# Minibinder replacements against an archaeal retropepsin domain

The target was a retropepsins domain-containing protein from an uncultured archaeon.

Target sequence: MNPEIYYDYVDSDPVVPVRIIASSISNKYLAFLDTGSDGIAIPRELWEKLELSQNYPVRIQSVTGLSWSYIDTIMIEIFGDKHEVPAVMSDDPEILIGMEILKKYIVCFDGIKKRVAVRKS

Starting binder: REVDKAEIKEKIGDEDATIEAVFEAPPDDDDEDELDAHIFVRDSNGKLKLYRLRPDGSIELLRER

All structures and effects on binding were computed, not measured.

## Mutant 1: F23Y, H38F

Binder F23 and H38, on neighboring strands, both rested against target V58 and I71, and H38 also met target Y56. Together, F23Y and H38F were predicted to make the design bind about as well as before, so the start remained the baseline. Both new rings kept those contacts, and Y23 reached target V88, suggesting that similar aromatic rings were tolerated here.

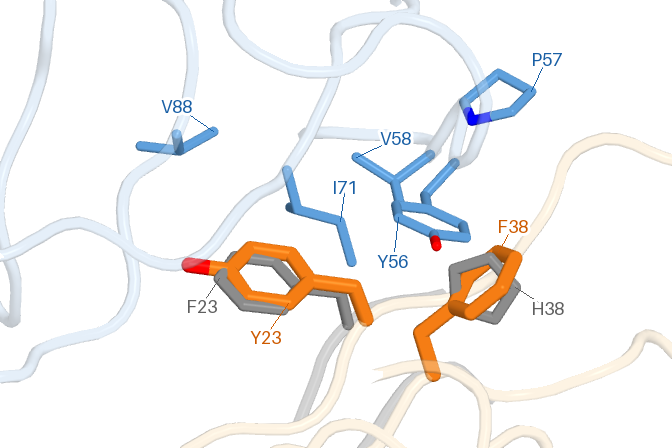
H38F and F23Y beside target Y56, P57, V58, I71 and V88, with old side chains gray, new ones orange and target residues blue. These views use one predicted model apiece and draw its polar contacts as dashes; the description keeps to bonds found in a majority of the models.

## Mutant 2: F23M

F23M put a flexible chain in place of the ring lying on target V58 and I71. The variant showed a large loss in predicted affinity. M23 kept both partners and added target V88, but binder H38 and L50 lost target I71. The rigid ring may have supported the surrounding packing in a way methionine could not.

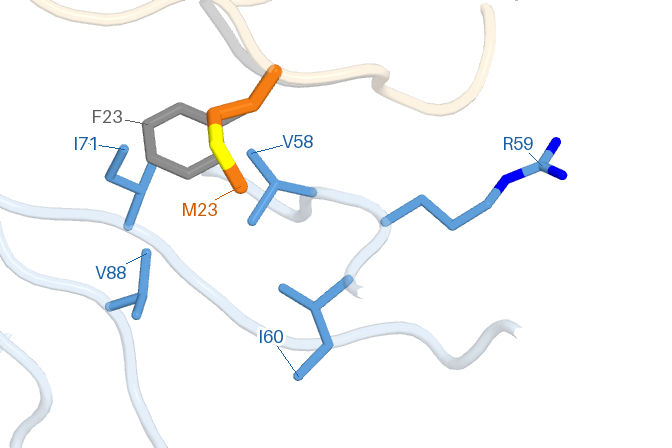
F23M beside target V58, R59, I60, I71 and V88.

## Mutant 3: F23M, L35Q, F40M

F23M was combined with L35Q, in a loop grazing target R59 and W68, and F40M, where a second-strand ring covered target I71, D72 and P86. The computed effect on binding was unfavorable. M23 lost target I71, M40 traded target D72 for T73, and Q35 stayed peripheral. Losing the rings probably hurt, though the contacts did not explain why F23M alone fared worse.

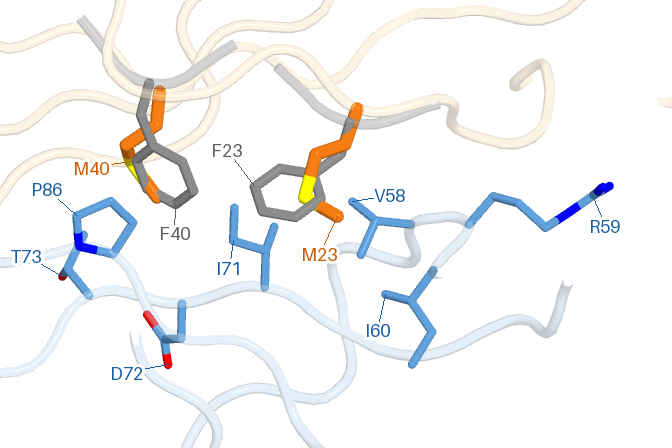
F40M and F23M beside target V58, I71, D72, T73 and P86.

## Mutant 4: R63Q

Binder R63, on the fourth strand, leaned on target Y56 and formed a salt bridge with target D72. R63Q was predicted to make the design bind better, and it entered the baseline. Q63 stayed against target Y56 and hydrogen-bonded to target D72 and T73, while binder L62 gained a backbone hydrogen bond to target Y56. A shorter amide, able to both donate and accept hydrogen bonds, apparently fitted better than a charge pair.

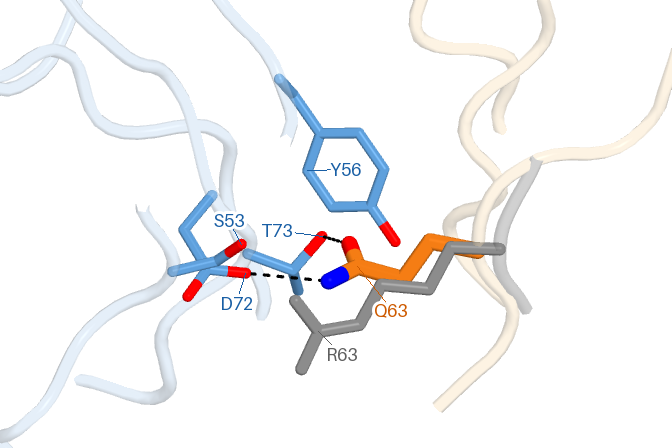
R63Q beside target S53, Y56, D72 and T73.

## Mutant 5: A25L, P26Y, L50M

A25L changed a marginal first-strand residue, P26Y the loop proline against target P57 and W68, and L50M a third-strand contact with target Y56 and I71. Modelled affinity fell sharply. M50 kept its partners, but Y26 lost target P57. Binder E24 lost its backbone pairing and salt bridge with target R59, which met binder P27 and D28 instead. This rearrangement was a likely cause, although no replacement was isolated.

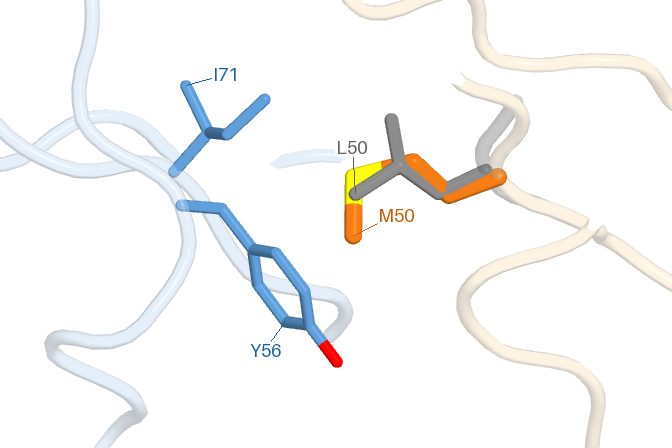
L50M beside target Y56 and I71.

## Mutant 6: T18E

T18E placed a negative charge at a first-strand position with no lasting target contact. Its predicted effect on binding was essentially null, and it was not kept. E18 found no stable partner either, which probably explained the result.

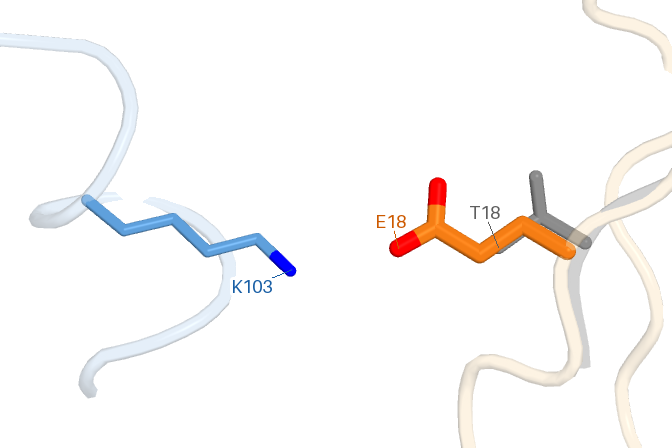
T18E with target K103.

## Mutant 7: E20Q, Q63R

E20Q neutralized a first-strand acid near target E100, while Q63R put arginine back where glutamine bonded to target D72 and T73. The pair made the design bind worse in the prediction. Q20 hydrogen-bonded to target E100 and R63 regained its salt bridge, but binder L62 lost its backbone bond to target Y56. Undoing mutant 4 plausibly outweighed any relief of charge repulsion.

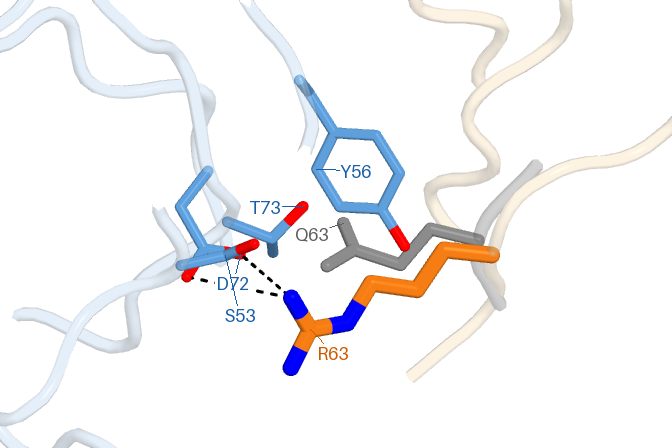
Q63R beside target S53, Y56, D72 and T73.

## Mutant 8: F40Y, K47R, L62H

F40Y added a hydroxyl to the ring on target I71, D72 and P86, K47R changed a residue skimming target E84, and L62H replaced a leucine against target Y56. The result was a large loss in computed affinity. Y40 bonded to the backbone of target D72 and R47 stayed marginal, but the hydrogen bonds from binder position 62 to target Y56 and from binder Q63 to target T73 disappeared. Disturbing that network may have contributed.

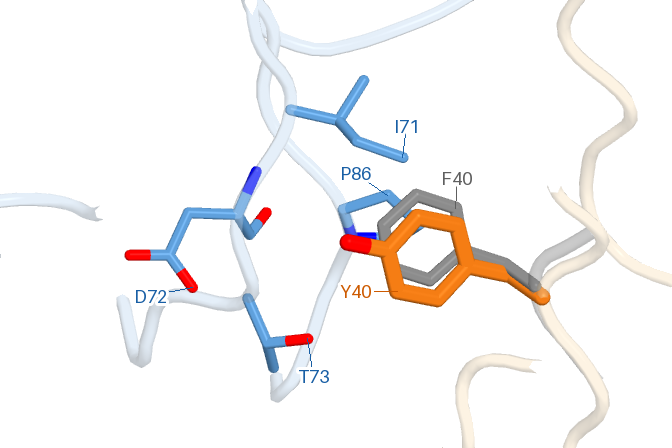
F40Y beside target I71, D72, T73 and P86.

## Mutant 9: E20A, L35Q, Q63W

E20A removed the acid near target E100, L35Q altered the loop near target R59 and W68, and Q63W replaced the amide bonded to target D72 and T73. The predicted effect on binding was strongly unfavorable. The binder could not be placed reliably, leaving no contacts to interpret. Tryptophan may have been too bulky for the glutamine's site.

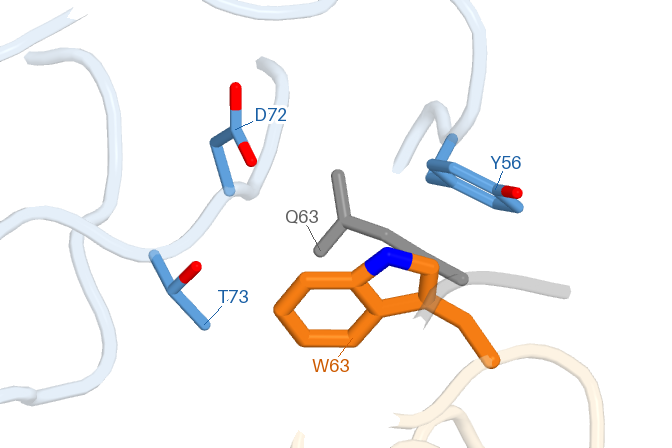
Q63W with target Y56, D72 and T73.

## Mutant 10: F23M, F40W

F23M and F40W changed both binder phenylalanines that met target I71. The design was expected to bind far worse, and its position on the target was uncertain. F23M had been very damaging alone, so the share due to the larger W40 ring remained unknown.

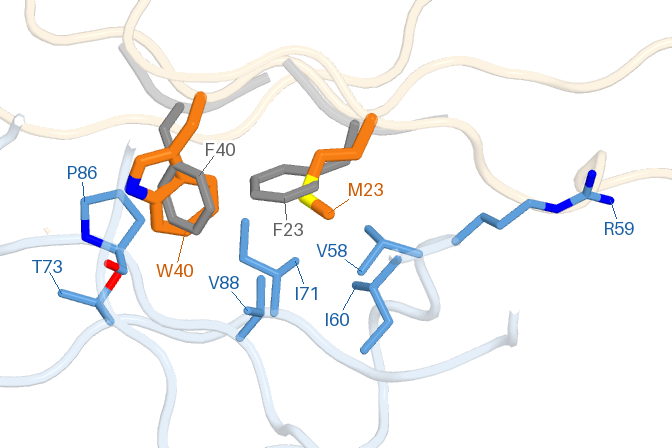
F40W and F23M with target V58, I71, T73, P86 and V88.

## Mutant 11: R42Y, Q63T

R42Y replaced a second-strand arginine that bonded to the backbone of target E84 and lay near the like-charged target K104. Q63T shortened the partner of target D72 and T73. The variant lost predicted affinity. Y42 kept the backbone bond and added a hydrogen bond to target E100, but T63 retained only its contact with target Y56, and binder L62 lost its backbone bond. Threonine was probably too short to stand in for glutamine.

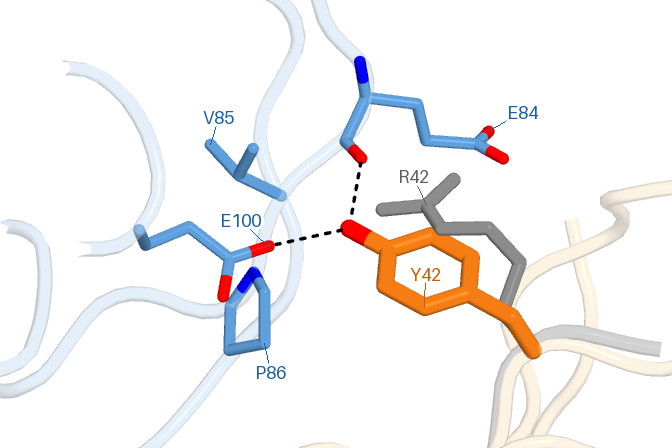
R42Y beside target E84, V85, P86 and E100.

## Mutant 12: E20V, H38A

E20V replaced the acid facing target E100, and H38A trimmed a side chain touching target Y56, P57, V58 and I71. The computed effect on binding was favorable, and both joined R63Q in the baseline. V20 settled against target P86 and E100, binder R42 gained a salt bridge to target E100, and A38 made little contact. Exchanging repulsion for packing seemed the likelier benefit, but neither replacement was tested alone.

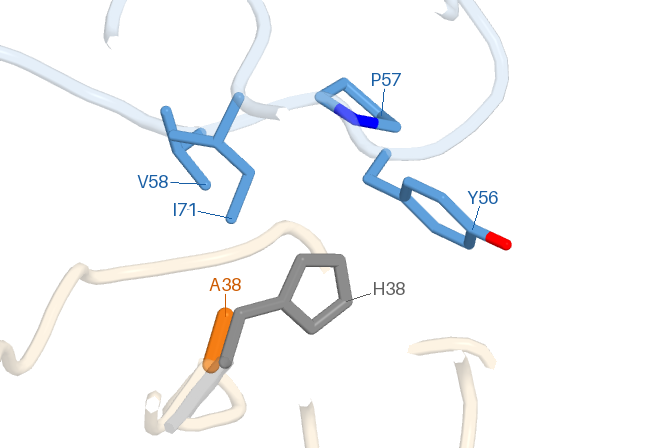
H38A beside target Y56, P57, V58 and I71.

## Mutant 13: P26L

P26L replaced the loop proline lying against target P57 and W68. It was predicted to make the design bind worse. L26 kept both partners and added a backbone hydrogen bond with target P57, so the contacts did not explain the loss. Proline's restricted backbone may have held the loop in a useful shape.

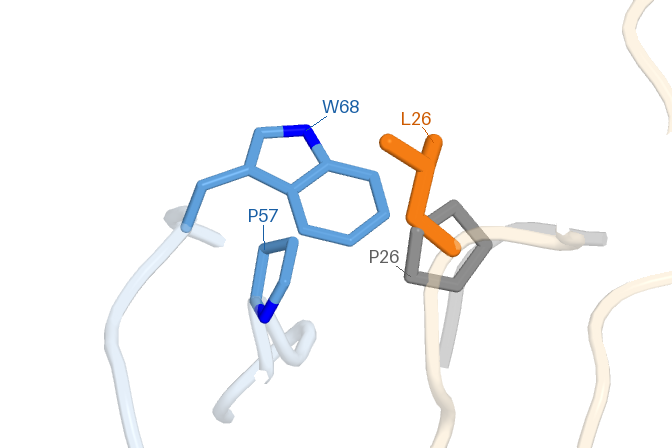
P26L beside target P57 and W68.

## Mutant 14: P26I, Q63I

P26I replaced the same proline, and Q63I removed the amide bonded to target D72 and T73. Modelled affinity dropped. I26 touched more of the target, adding V58 and R59, while I63 lay against target Y56 and T73 without the former hydrogen bonds. The extra packing apparently could not make up for a freer loop, the lost bonds, or both.

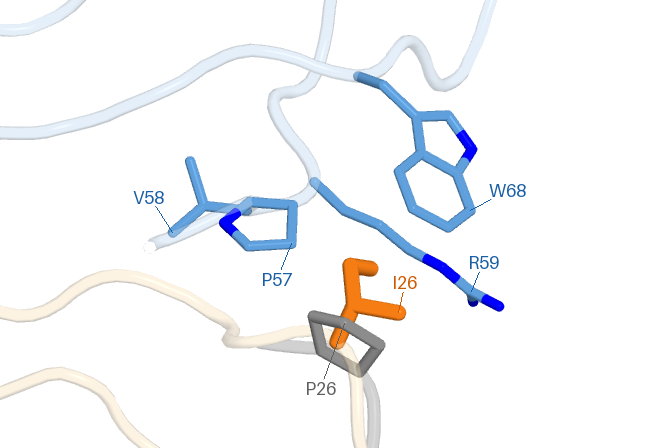
P26I beside target P57, V58, R59 and W68.

## Mutant 15: F40T

F40T put a small polar residue in place of the ring spanning target I71, D72 and P86. Its predicted effect on binding was unfavorable. T40 reached only target P86, and binder R42 lost its salt bridge to target E100. This patch probably needed a broad nonpolar side chain to cover it.

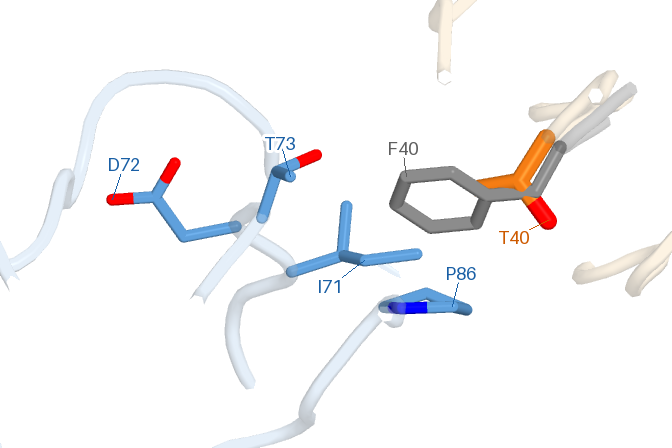
F40T beside target I71, D72, T73 and P86.

## Mutant 16: F23W, A38E, L48R

F23W and A38E changed positions facing target V58 and I71, while L48R replaced a third-strand leucine nestled against target T73, E84, V85 and P86. The design was predicted to bind far worse, and no dependable arrangement emerged. Charges beside nonpolar surfaces and an oversized ring were plausible causes that could not be separated.

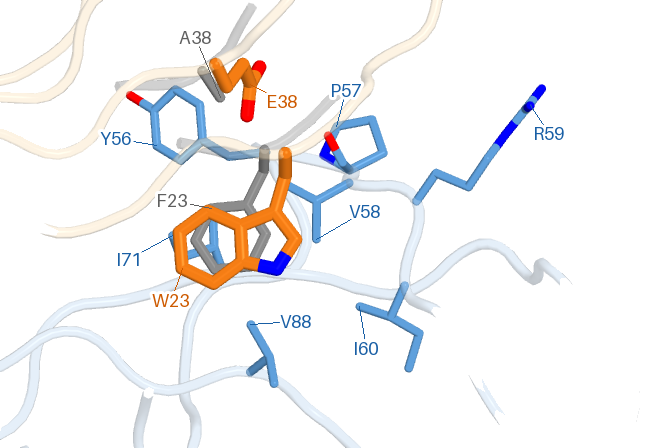
F23W and A38E with target Y56, V58, I60, I71 and V88.

## Mutant 17: F23V, E24Y

F23V shrank the side chain on target V58 and I71, and E24Y removed the acid paired with target R59. The variant showed a large loss in computed affinity. The complex was too uncertain to read, but valine presumably lacked the ring's reach, and tyrosine could not supply a salt bridge.

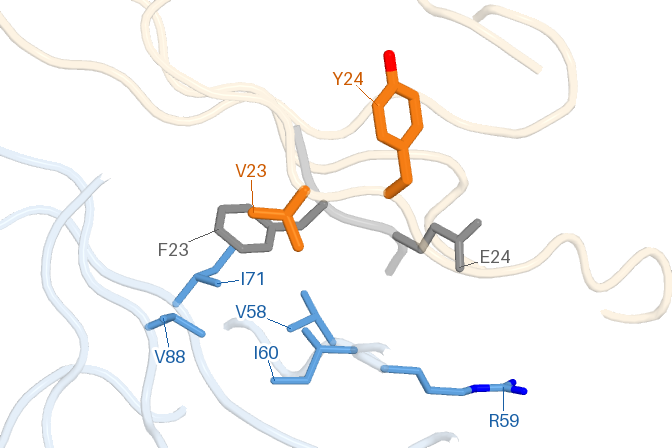
F23V and E24Y with target V58, R59, I60, I71 and V88.

## Mutant 18: T18E, A21Q, D30P

T18E and A21Q on the first strand and D30P in a loop all changed residues without persistent target contacts. The predicted effect on binding was favorable, and all three were kept. E18 formed a salt bridge with target K103 despite lying near target E100, Q21 met target P86, and binder F23 gained target I60. P30 stayed out of contact. Extending the interface probably helped, but since T18E alone had been neutral on an earlier baseline, no single replacement could be credited.

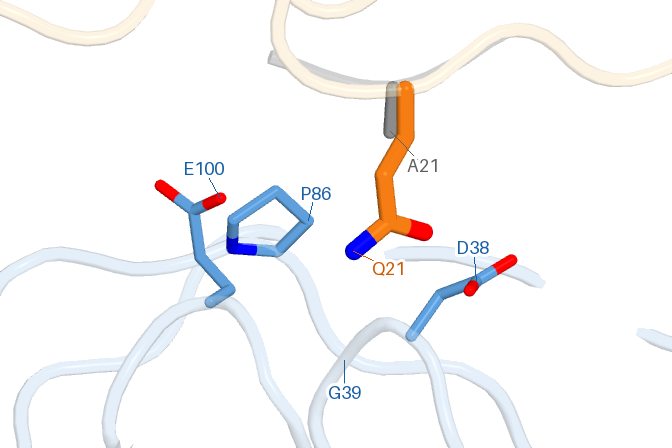
A21Q with target D38, G39, P86 and E100.

## The final design and what the target favored

Mutant 18 was the best design, carrying T18E, E20V, A21Q, D30P, H38A and R63Q. It was predicted to bind far better than the start, with a confidently modelled interface.

Final binder: REVDKAEIKEKIGDEDAEIVQVFEAPPDDPDEDELDAAIFVRDSNGKLKLYRLRPDGSIELLQER

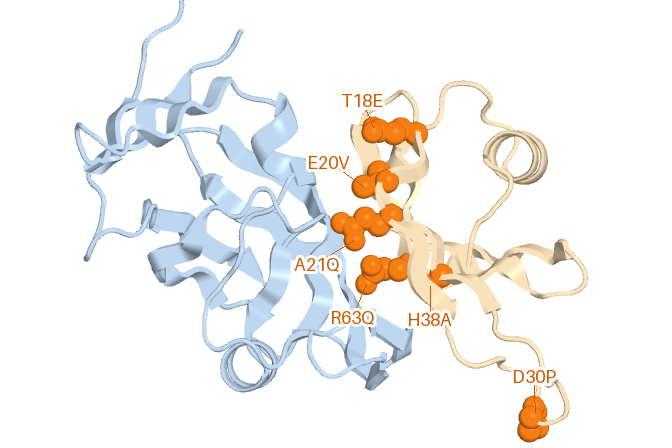
The final complex, with the target pale blue, the binder pale orange and side chains that differ from the start as orange spheres.

The predictions favored a nonpolar center, with phenylalanine at binder position 23 against target V58, I60, I71 and V88, and another at 40 across target I71, D72 and P86. Binder L48, L50 and L62 extended this packing, though none was varied alone. At one edge, the best designs kept binder P26 against target P57 and W68, and binder E24 paired with target R59 through both backbone and charge.

Around that center, the predictions preferred glutamine at binder position 63, hydrogen-bonded to target D72 and T73. They also favored a combination of valine at 20 and arginine at 42 beside target E100, glutamine at 21 on target P86, and glutamate at 18 toward target K103. Binder position 38 did not need a large side chain.

The replacements to avoid, by these predictions, were methionine at 23, threonine at 40, and those that removed the proline at 26 or the glutamine at 63. Tryptophans or charges in the nonpolar center also fared poorly, though they were tried only in combinations. Added contacts alone did not reliably signal better predicted binding.